# Reading a nanobody interface on a response regulator

The target is a response regulator transcription factor from the Terrabacteria group of bacteria, and the sequence here may cover just one domain.

Target sequence: MKLAAVVADLMMYSRIEAVASAAGAGLVRVDTPAELPPPGELDLVLIDWSARHPDWAKAIRGWLGSNTSARVIMFGQHTDLVAHREARAAGLGPMVARSKLISDLARLID

The site spans a strand (R71 to I73), nearby loops including G91 to P94, and helices carrying R61, R88 and K100 to L108. The binder is a 113-residue nanobody.

Starting binder: QVQLVESGGGLVQPGRSLRLSCAASGYTFPIVYMAWYRQAPGKQRELVASIDFTDDTDYADSVKGRFTISRDNGKNTVYLQMNSLKPEDTAVYYCNVQNNNYWGQGTQVTVSS

A model of the two together, with the target as the first chain:
Amino acid sequence: MKLAAVVADLMMYSRIEAVASAAGAGLVRVDTPAELPPPGELDLVLIDWSARHPDWAKAIRGWLGSNTSARVIMFGQHTDLVAHREARAAGLGPMVARSKLISDLARLID
Amino acid sequence: QVQLVESGGGLVQPGRSLRLSCAASGYTFPIVYMAWYRQAPGKQRELVASIDFTDDTDYADSVKGRFTISRDNGKNTVYLQMNSLKPEDTAVYYCNVQNNNYWGQGTQVTVSS
């Protein structure tokens, strides 16, 4: 299992890293979607949507391409209604709460 | 190779119900996001309902209270229960998985007298 985290907040990264390490999964951290490894090299990408730049939606859609099995999960603050709406409007699926991501992450990488 | 199979469409009278199924195959990982879209002739494809890996759901305003999305945990299958169907629900219904570009062939739902 190979993961990438698009996250600048080192506390959040540390929590993701702890779960990935416990599950024996590989993990790389990048600052922006443009720095992601090719989708064929990854199984799951976790994106801190609260740190999004206006170009991120287009970059993530371009990275996904037309036929990849790599999974993308965006996370952020559960009360940020604008962020939820923008993720959905970009066709990227829902944004999940940070605490929900951490509590469920081991199940996703098992 | 990911594959999507929609089923359960048909011709029904207004006020009746239909249940759509979407089965996704060709991978071993849990699906993190599944959604139903619909497209009527001459219109753009629109989101109808979605469910994520945490079972949080969302619905278009036009179907709230009438449609219910659900999933079979661990089987990568999603359902759309459509109650109190109206002529304006007539469309081809598509499922989509994992917030990527995989699309099935769709299933036709026709609601008419």

Residues are numbered sequentially along each chain, without an antibody numbering scheme. No binder here has been made or tested, so all structures and binding effects are predictions. Each variant makes one substitution in the baseline, the best design up to that point.

## 1. D56E

Q: Binder D56, in CDR2, has no steady contact with the target. Could D56E boost affinity?

A: No, predicted binding stays about level. The longer glutamate keeps the charge and likewise finds no lasting partner.

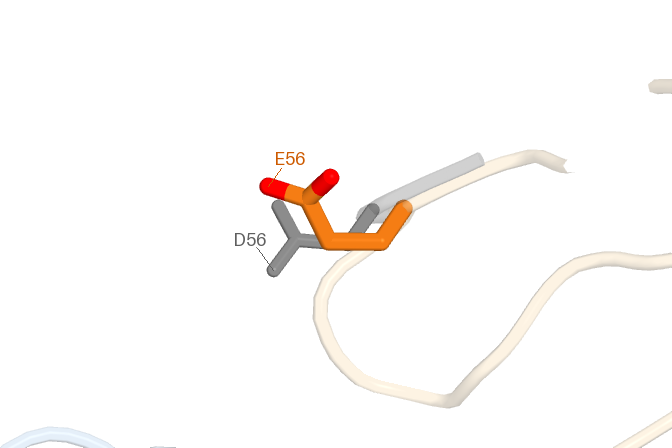
D56E, with no target residue near enough to draw; close-ups show the old side chain in gray, the new in orange and target residues in blue. The close-ups each come from a single predicted structure, whose polar contacts are dashed; the discussion ignores those that don't recur across predictions.

## 2. D52E

Q: Binder D52, in CDR2, rests against target P94. True or false: D52E weakens binding.

A: True, binding is predicted to weaken. The variant has no reliable placement on the target. The charge is unchanged, so the extra length may be a poor fit beside P94.

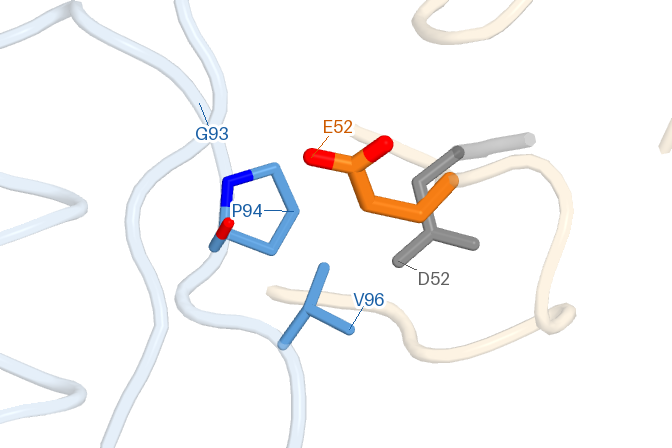
D52E with target G93, P94 and V96.

## 3. N99G

Q: Binder N99, in CDR3, hydrogen-bonds to the backbone of target V72. Does the N99G variant bind more tightly than the baseline?

A: No, predicted binding is essentially unchanged. G99 makes a backbone-to-backbone hydrogen bond with target G91, and binder N101 gains one with target G65. These may offset the lost side chain.

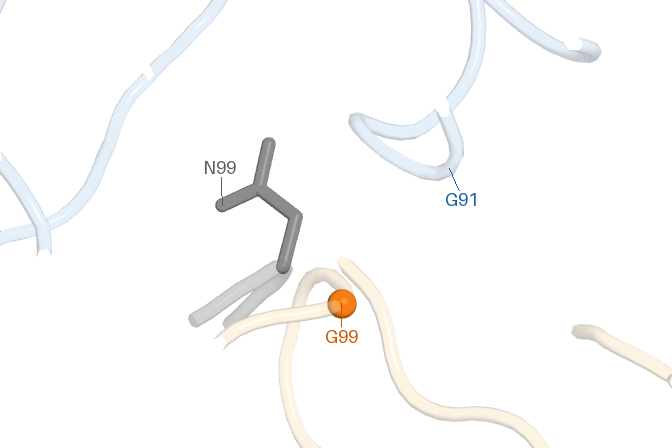
N99G with target G91, the old binder laid onto the new pose.

## 4. N100T

Q: Binder N100, in CDR3, holds no consistent target contact. Could N100T strengthen binding?

A: No, it is predicted to reduce binding, and the docking becomes uncertain. Contacts do not explain this, though threonine's branching near the backbone might disturb the loop.

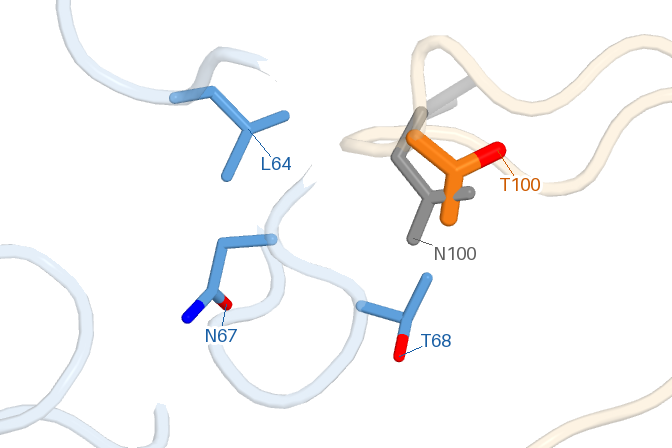
N100T with target L64, N67 and T68.

## 5. D58E

Q: Binder D58, in CDR2, lies against target R88 and forms a salt bridge with it. True or false: D58E weakens binding.

A: False; modelled binding barely shifts. E58 keeps both interactions, suggesting that the flexible arginine accepts either acid. Elsewhere, binder N99 gains contact with target G91, while binder N101 leaves target S66.

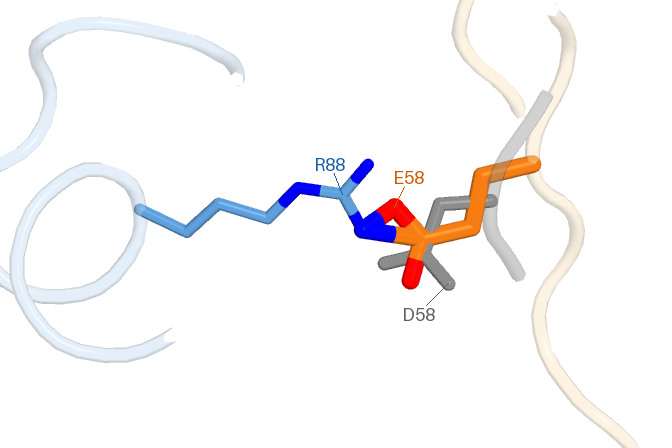
D58E with target R88.

## 6. Y33R

Q: Binder Y33, in CDR1, lies over target G93 and P94. Does the Y33R variant bind more tightly?

A: No; predicted binding is weaker, with no dependable pose. A long, charged side chain probably suits this uncharged patch poorly, especially with target R88 nearby.

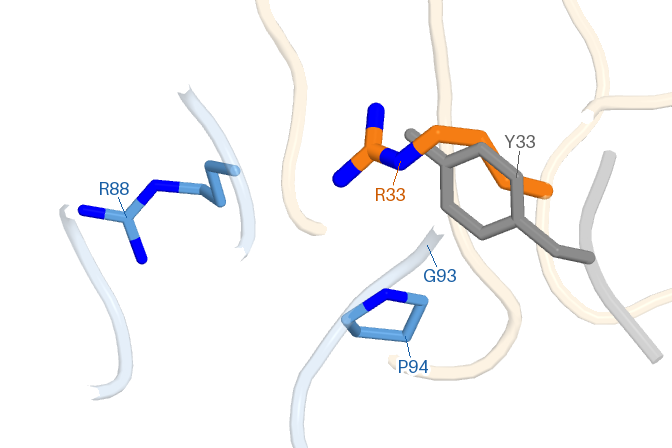
Y33R with target R88, G93 and P94.

## 7. Y33T

Q: Could replacing the same tyrosine over target G93 and P94 with a small threonine, Y33T, boost affinity?

A: No, it is predicted to reduce binding, and the binder's placement is unclear. In this baseline, the other contacts may be unable to make up for the missing ring.

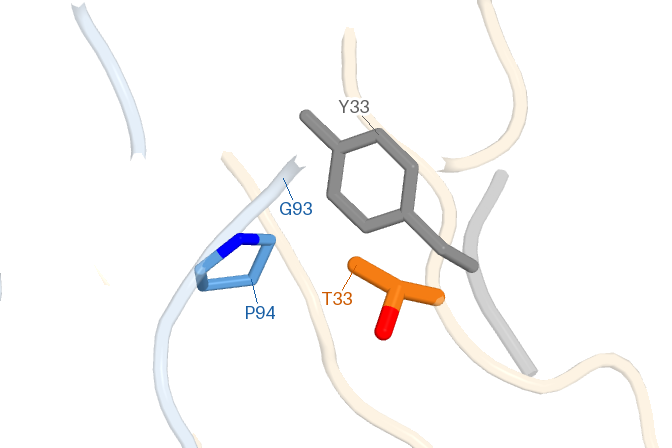
Y33T with target G93 and P94.

## 8. F29R

Q: Binder F29, in CDR1, contacts target M1, D43 and R71. True or false: F29R weakens binding.

A: False, predicted binding becomes much stronger, and this variant becomes the baseline. R29 keeps contact with target M1 and R71. Binder V2 now meets target T68, while binder N101 leaves target S66.

Arginine offers a hydrocarbon stem for packing and a positive tip, which plausibly suits the nearby target acids D43 and D110. No salt bridge appears in this model, however.

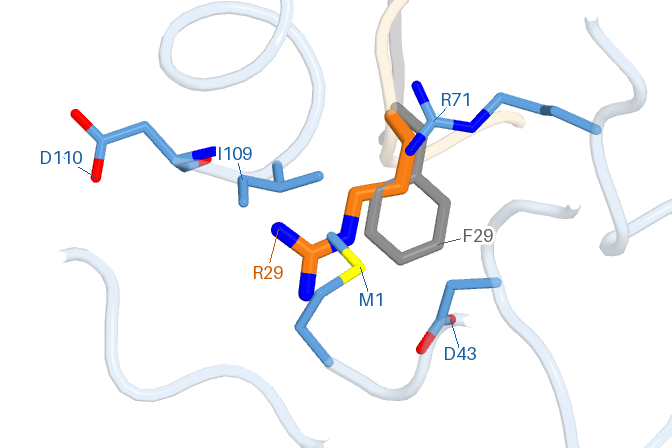
F29R with target M1, D43, R71, I109 and D110.

## 9. Q98N

Q: Binder Q98, in CDR3, sits against target R71. Does the Q98N variant bind more tightly than the baseline?

A: Yes, it is predicted to bind more tightly, and it is carried forward with F29R. N98 only grazes target R71, but binder N99 gains a hydrogen bond to the backbone of target G93. The shorter amide may let CDR3 settle more favorably.

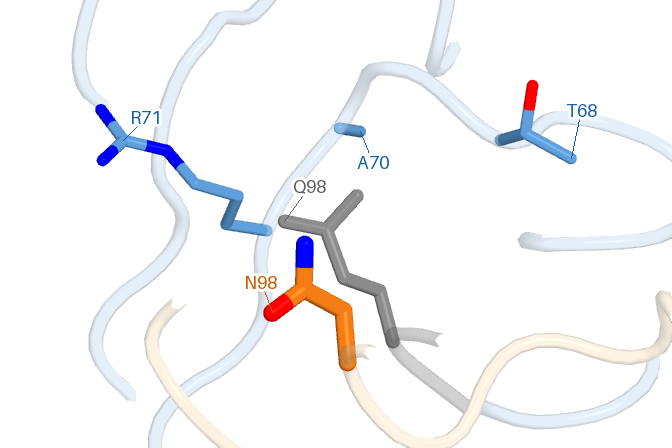
Q98N with target T68, A70 and R71.

## 10. Y33P

Q: Binder Y33 still covers target G93 and P94. Could Y33P improve binding?

A: No, predicted binding drops sharply, and no convincing complex emerges. Proline removes a backbone hydrogen-bond donor and restricts the chain, which may distort the base of CDR1.

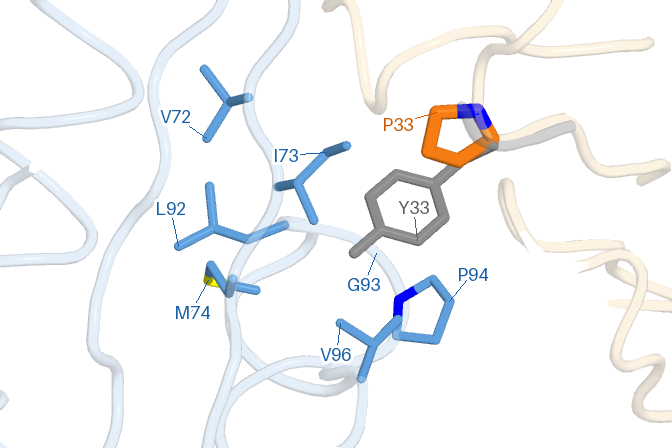
Y33P with target residues including I73, G93, P94 and V96.

## 11. N99P

Q: Binder N99 now touches target G91 and L92 and hydrogen-bonds to the backbones of target L92 and G93. Its own backbone bonds to target R61. True or false: N99P weakens binding.

A: False; computed binding hardly moves. P99 keeps only the contact with target L92. Binder N98 settles against target R71, and binder F53 loses its backbone hydrogen bond to target R107. As with glycine, the asparagine's bonds seem dispensable.

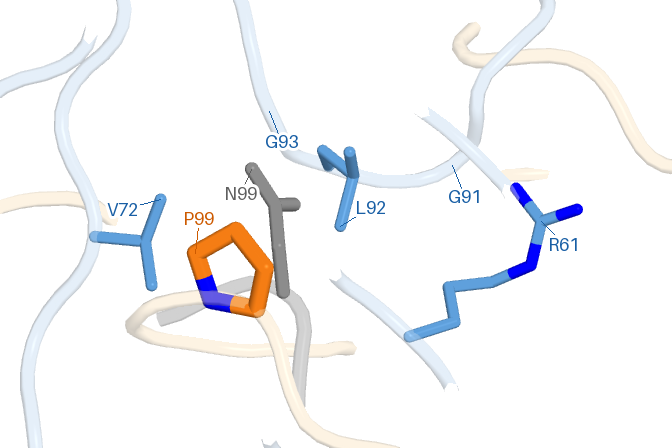
N99P with target R61, V72, G91, L92 and G93.

## 12. N99K

Q: Binder N99 remains against target R61 and the G91 to G93 loop. Does the N99K variant bind more tightly?

A: No; binding is predicted to be far weaker. The binder adopts a different pose, in which K99 forms a salt bridge with target E41. The original spot accepts compact, neutral residues but probably cannot house a long cation near target R61.

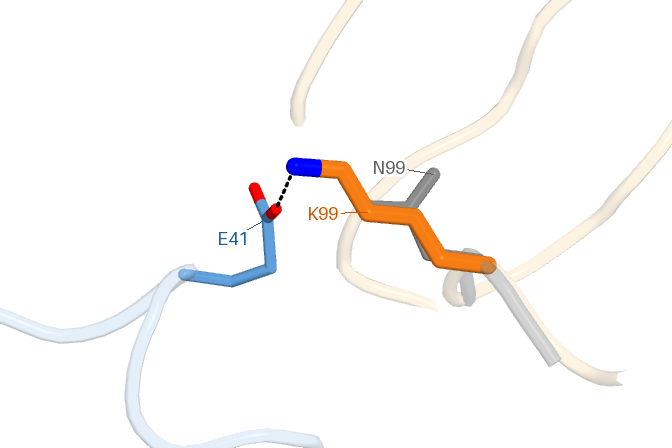
N99K with target E41, the old binder laid onto the new pose.

## 13. T54Y

Q: Binder T54, in CDR2, leans on target K100. Could T54Y boost affinity?

A: No, it is predicted to reduce binding greatly. Y54 reaches target V96, K100 and D104, but binder F53 loses its contact with target D104 and its backbone bond to target R107. N99P loses that bond harmlessly, so crowding of F53 by the new ring is the likelier cause.

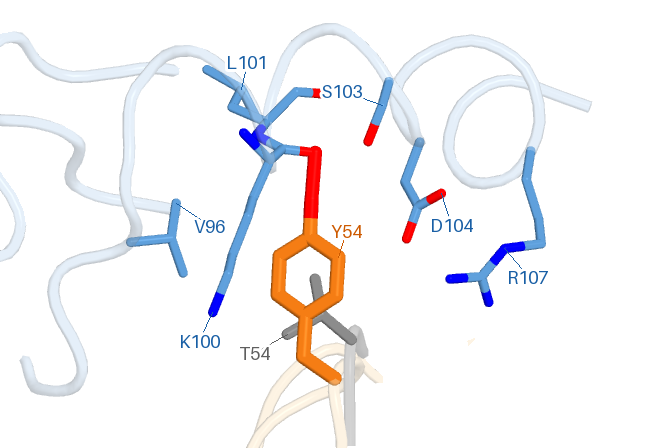
T54Y with target residues including V96, K100, D104 and R107.

## 14. Y59N

Q: Binder Y59, in CDR2, only brushes target R88. True or false: Y59N weakens binding.

A: False; predicted binding stays much the same. N59 has no persistent target contact, suggesting that the ring contributes little.

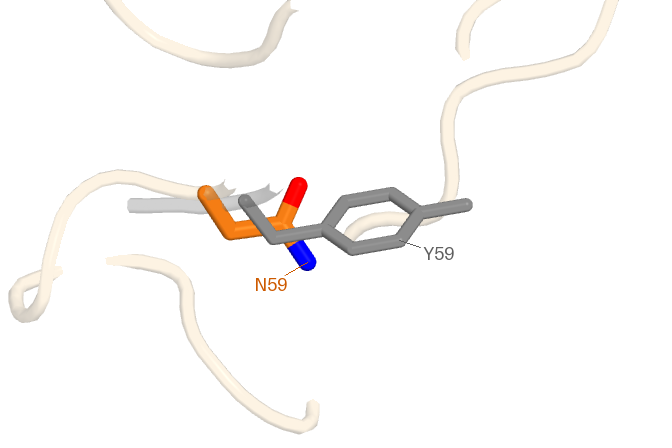
Y59N, with no target residue close enough to draw.

## 15. Y33T

Q: Binder Y33 lies on target G93 and P94 in a baseline that now carries F29R and Q98N. Does the Y33T variant bind more tightly?

A: Yes, predicted binding is tighter, and this becomes the baseline. T33 keeps contact with target P94. Binder framework residues Y37 and L47 now reach target G91, with Y37 hydrogen-bonding to its backbone. Binder N99 gives up its contact with target G91 and its bond to target L92.

The same substitution hurts in variant 7. Perhaps, once the binder is better anchored, a smaller residue lets the framework approach. Which earlier substitution enables this is unresolved.

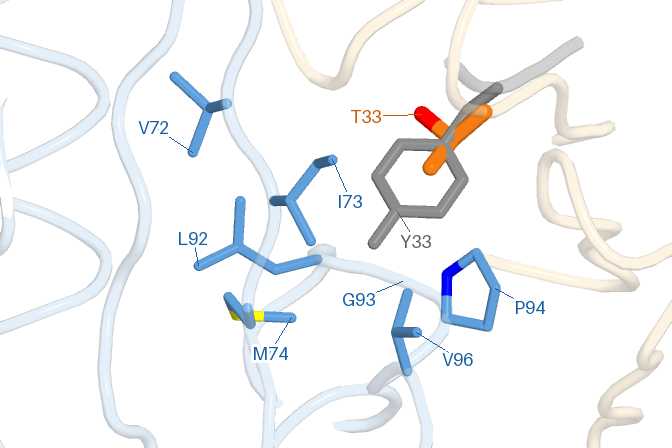
Y33T with target residues including L92, G93, P94 and V96.

## 16. R29F

Q: Binder R29 touches target M1 and R71 and now forms a salt bridge with target D43. Could restoring phenylalanine, R29F, strengthen binding?

A: No, predicted binding falls steeply, and the pose becomes unreliable. Phenylalanine cannot pair with the acid, which supports the idea that R29 is an anchor.

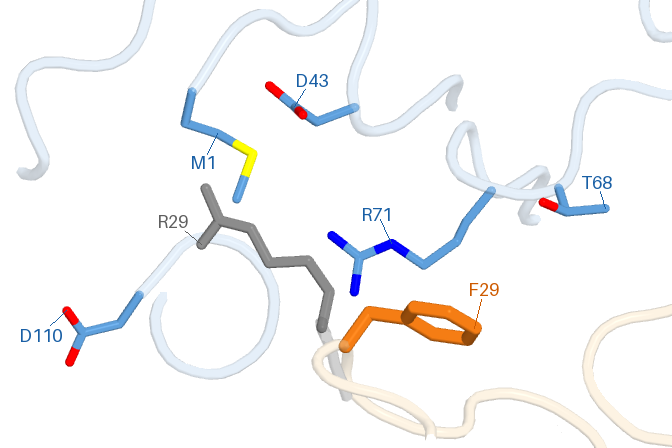
R29F with target M1, D43, T68, R71 and D110.

## 17. D58R

Q: Binder D58 forms a salt bridge with target R88. True or false: D58R weakens binding.

A: True, it is predicted to become far weaker, with no trustworthy docking. Since glutamate is tolerated here, the likely cause is trading an attraction for repulsion between two arginines.

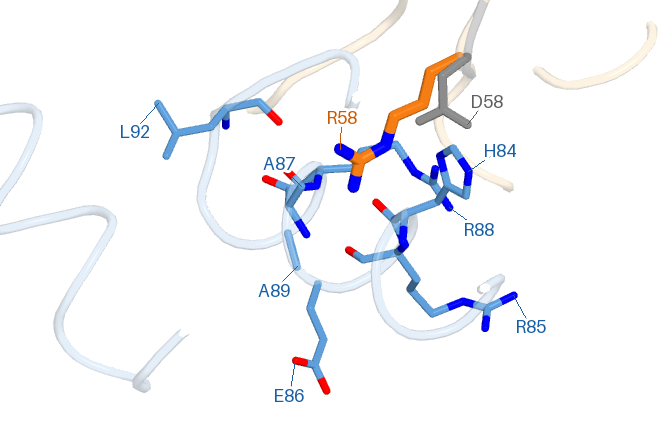
D58R with target residues including H84, R85 and R88, the variant laid onto the earlier design's pose.

## The resulting design

The best design is variant 15, combining F29R, Q98N and Y33T. It is predicted to bind far better than the starting binder, and its interface is modelled with confidence.

Final binder: QVQLVESGGGLVQPGRSLRLSCAASGYTRPIVTMAWYRQAPGKQRELVASIDFTDDTDYADSVKGRFTISRDNGKNTVYLQMNSLKPEDTAVYYCNVNNNNYWGQGTQVTVSS

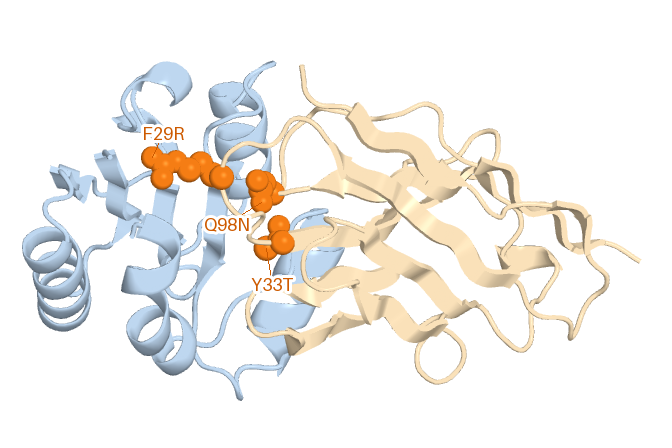
The final complex, with the target in pale blue, the binder in pale orange and the side chains that differ from the start as orange spheres.

## What this target wants

The predictions favor charge matching at two places: arginine at binder position 29, against target M1, D43 and R71, and either acid at binder position 58, facing target R88.

Between these, binder V32 and F53 cover a largely hydrophobic patch that includes target I73 and L108, although neither is varied here. The models favor keeping the neighbors of F53 short, with aspartate at 52 and threonine at 54. Threonine at binder position 33 is favored over target P94 only in the design already carrying R29 and N98, where binder Y37 and L47 can meet target G91.

In CDR3, the predictions favor asparagine at 98 and 100 and a compact, neutral residue at 99. Binder positions 56 and 59 tolerate the substitutions tried.

The predictions argue against positive charge at binder positions 33, 58 and 99, proline at 33, phenylalanine at 29, threonine at 100, and extra bulk at 52 or 54.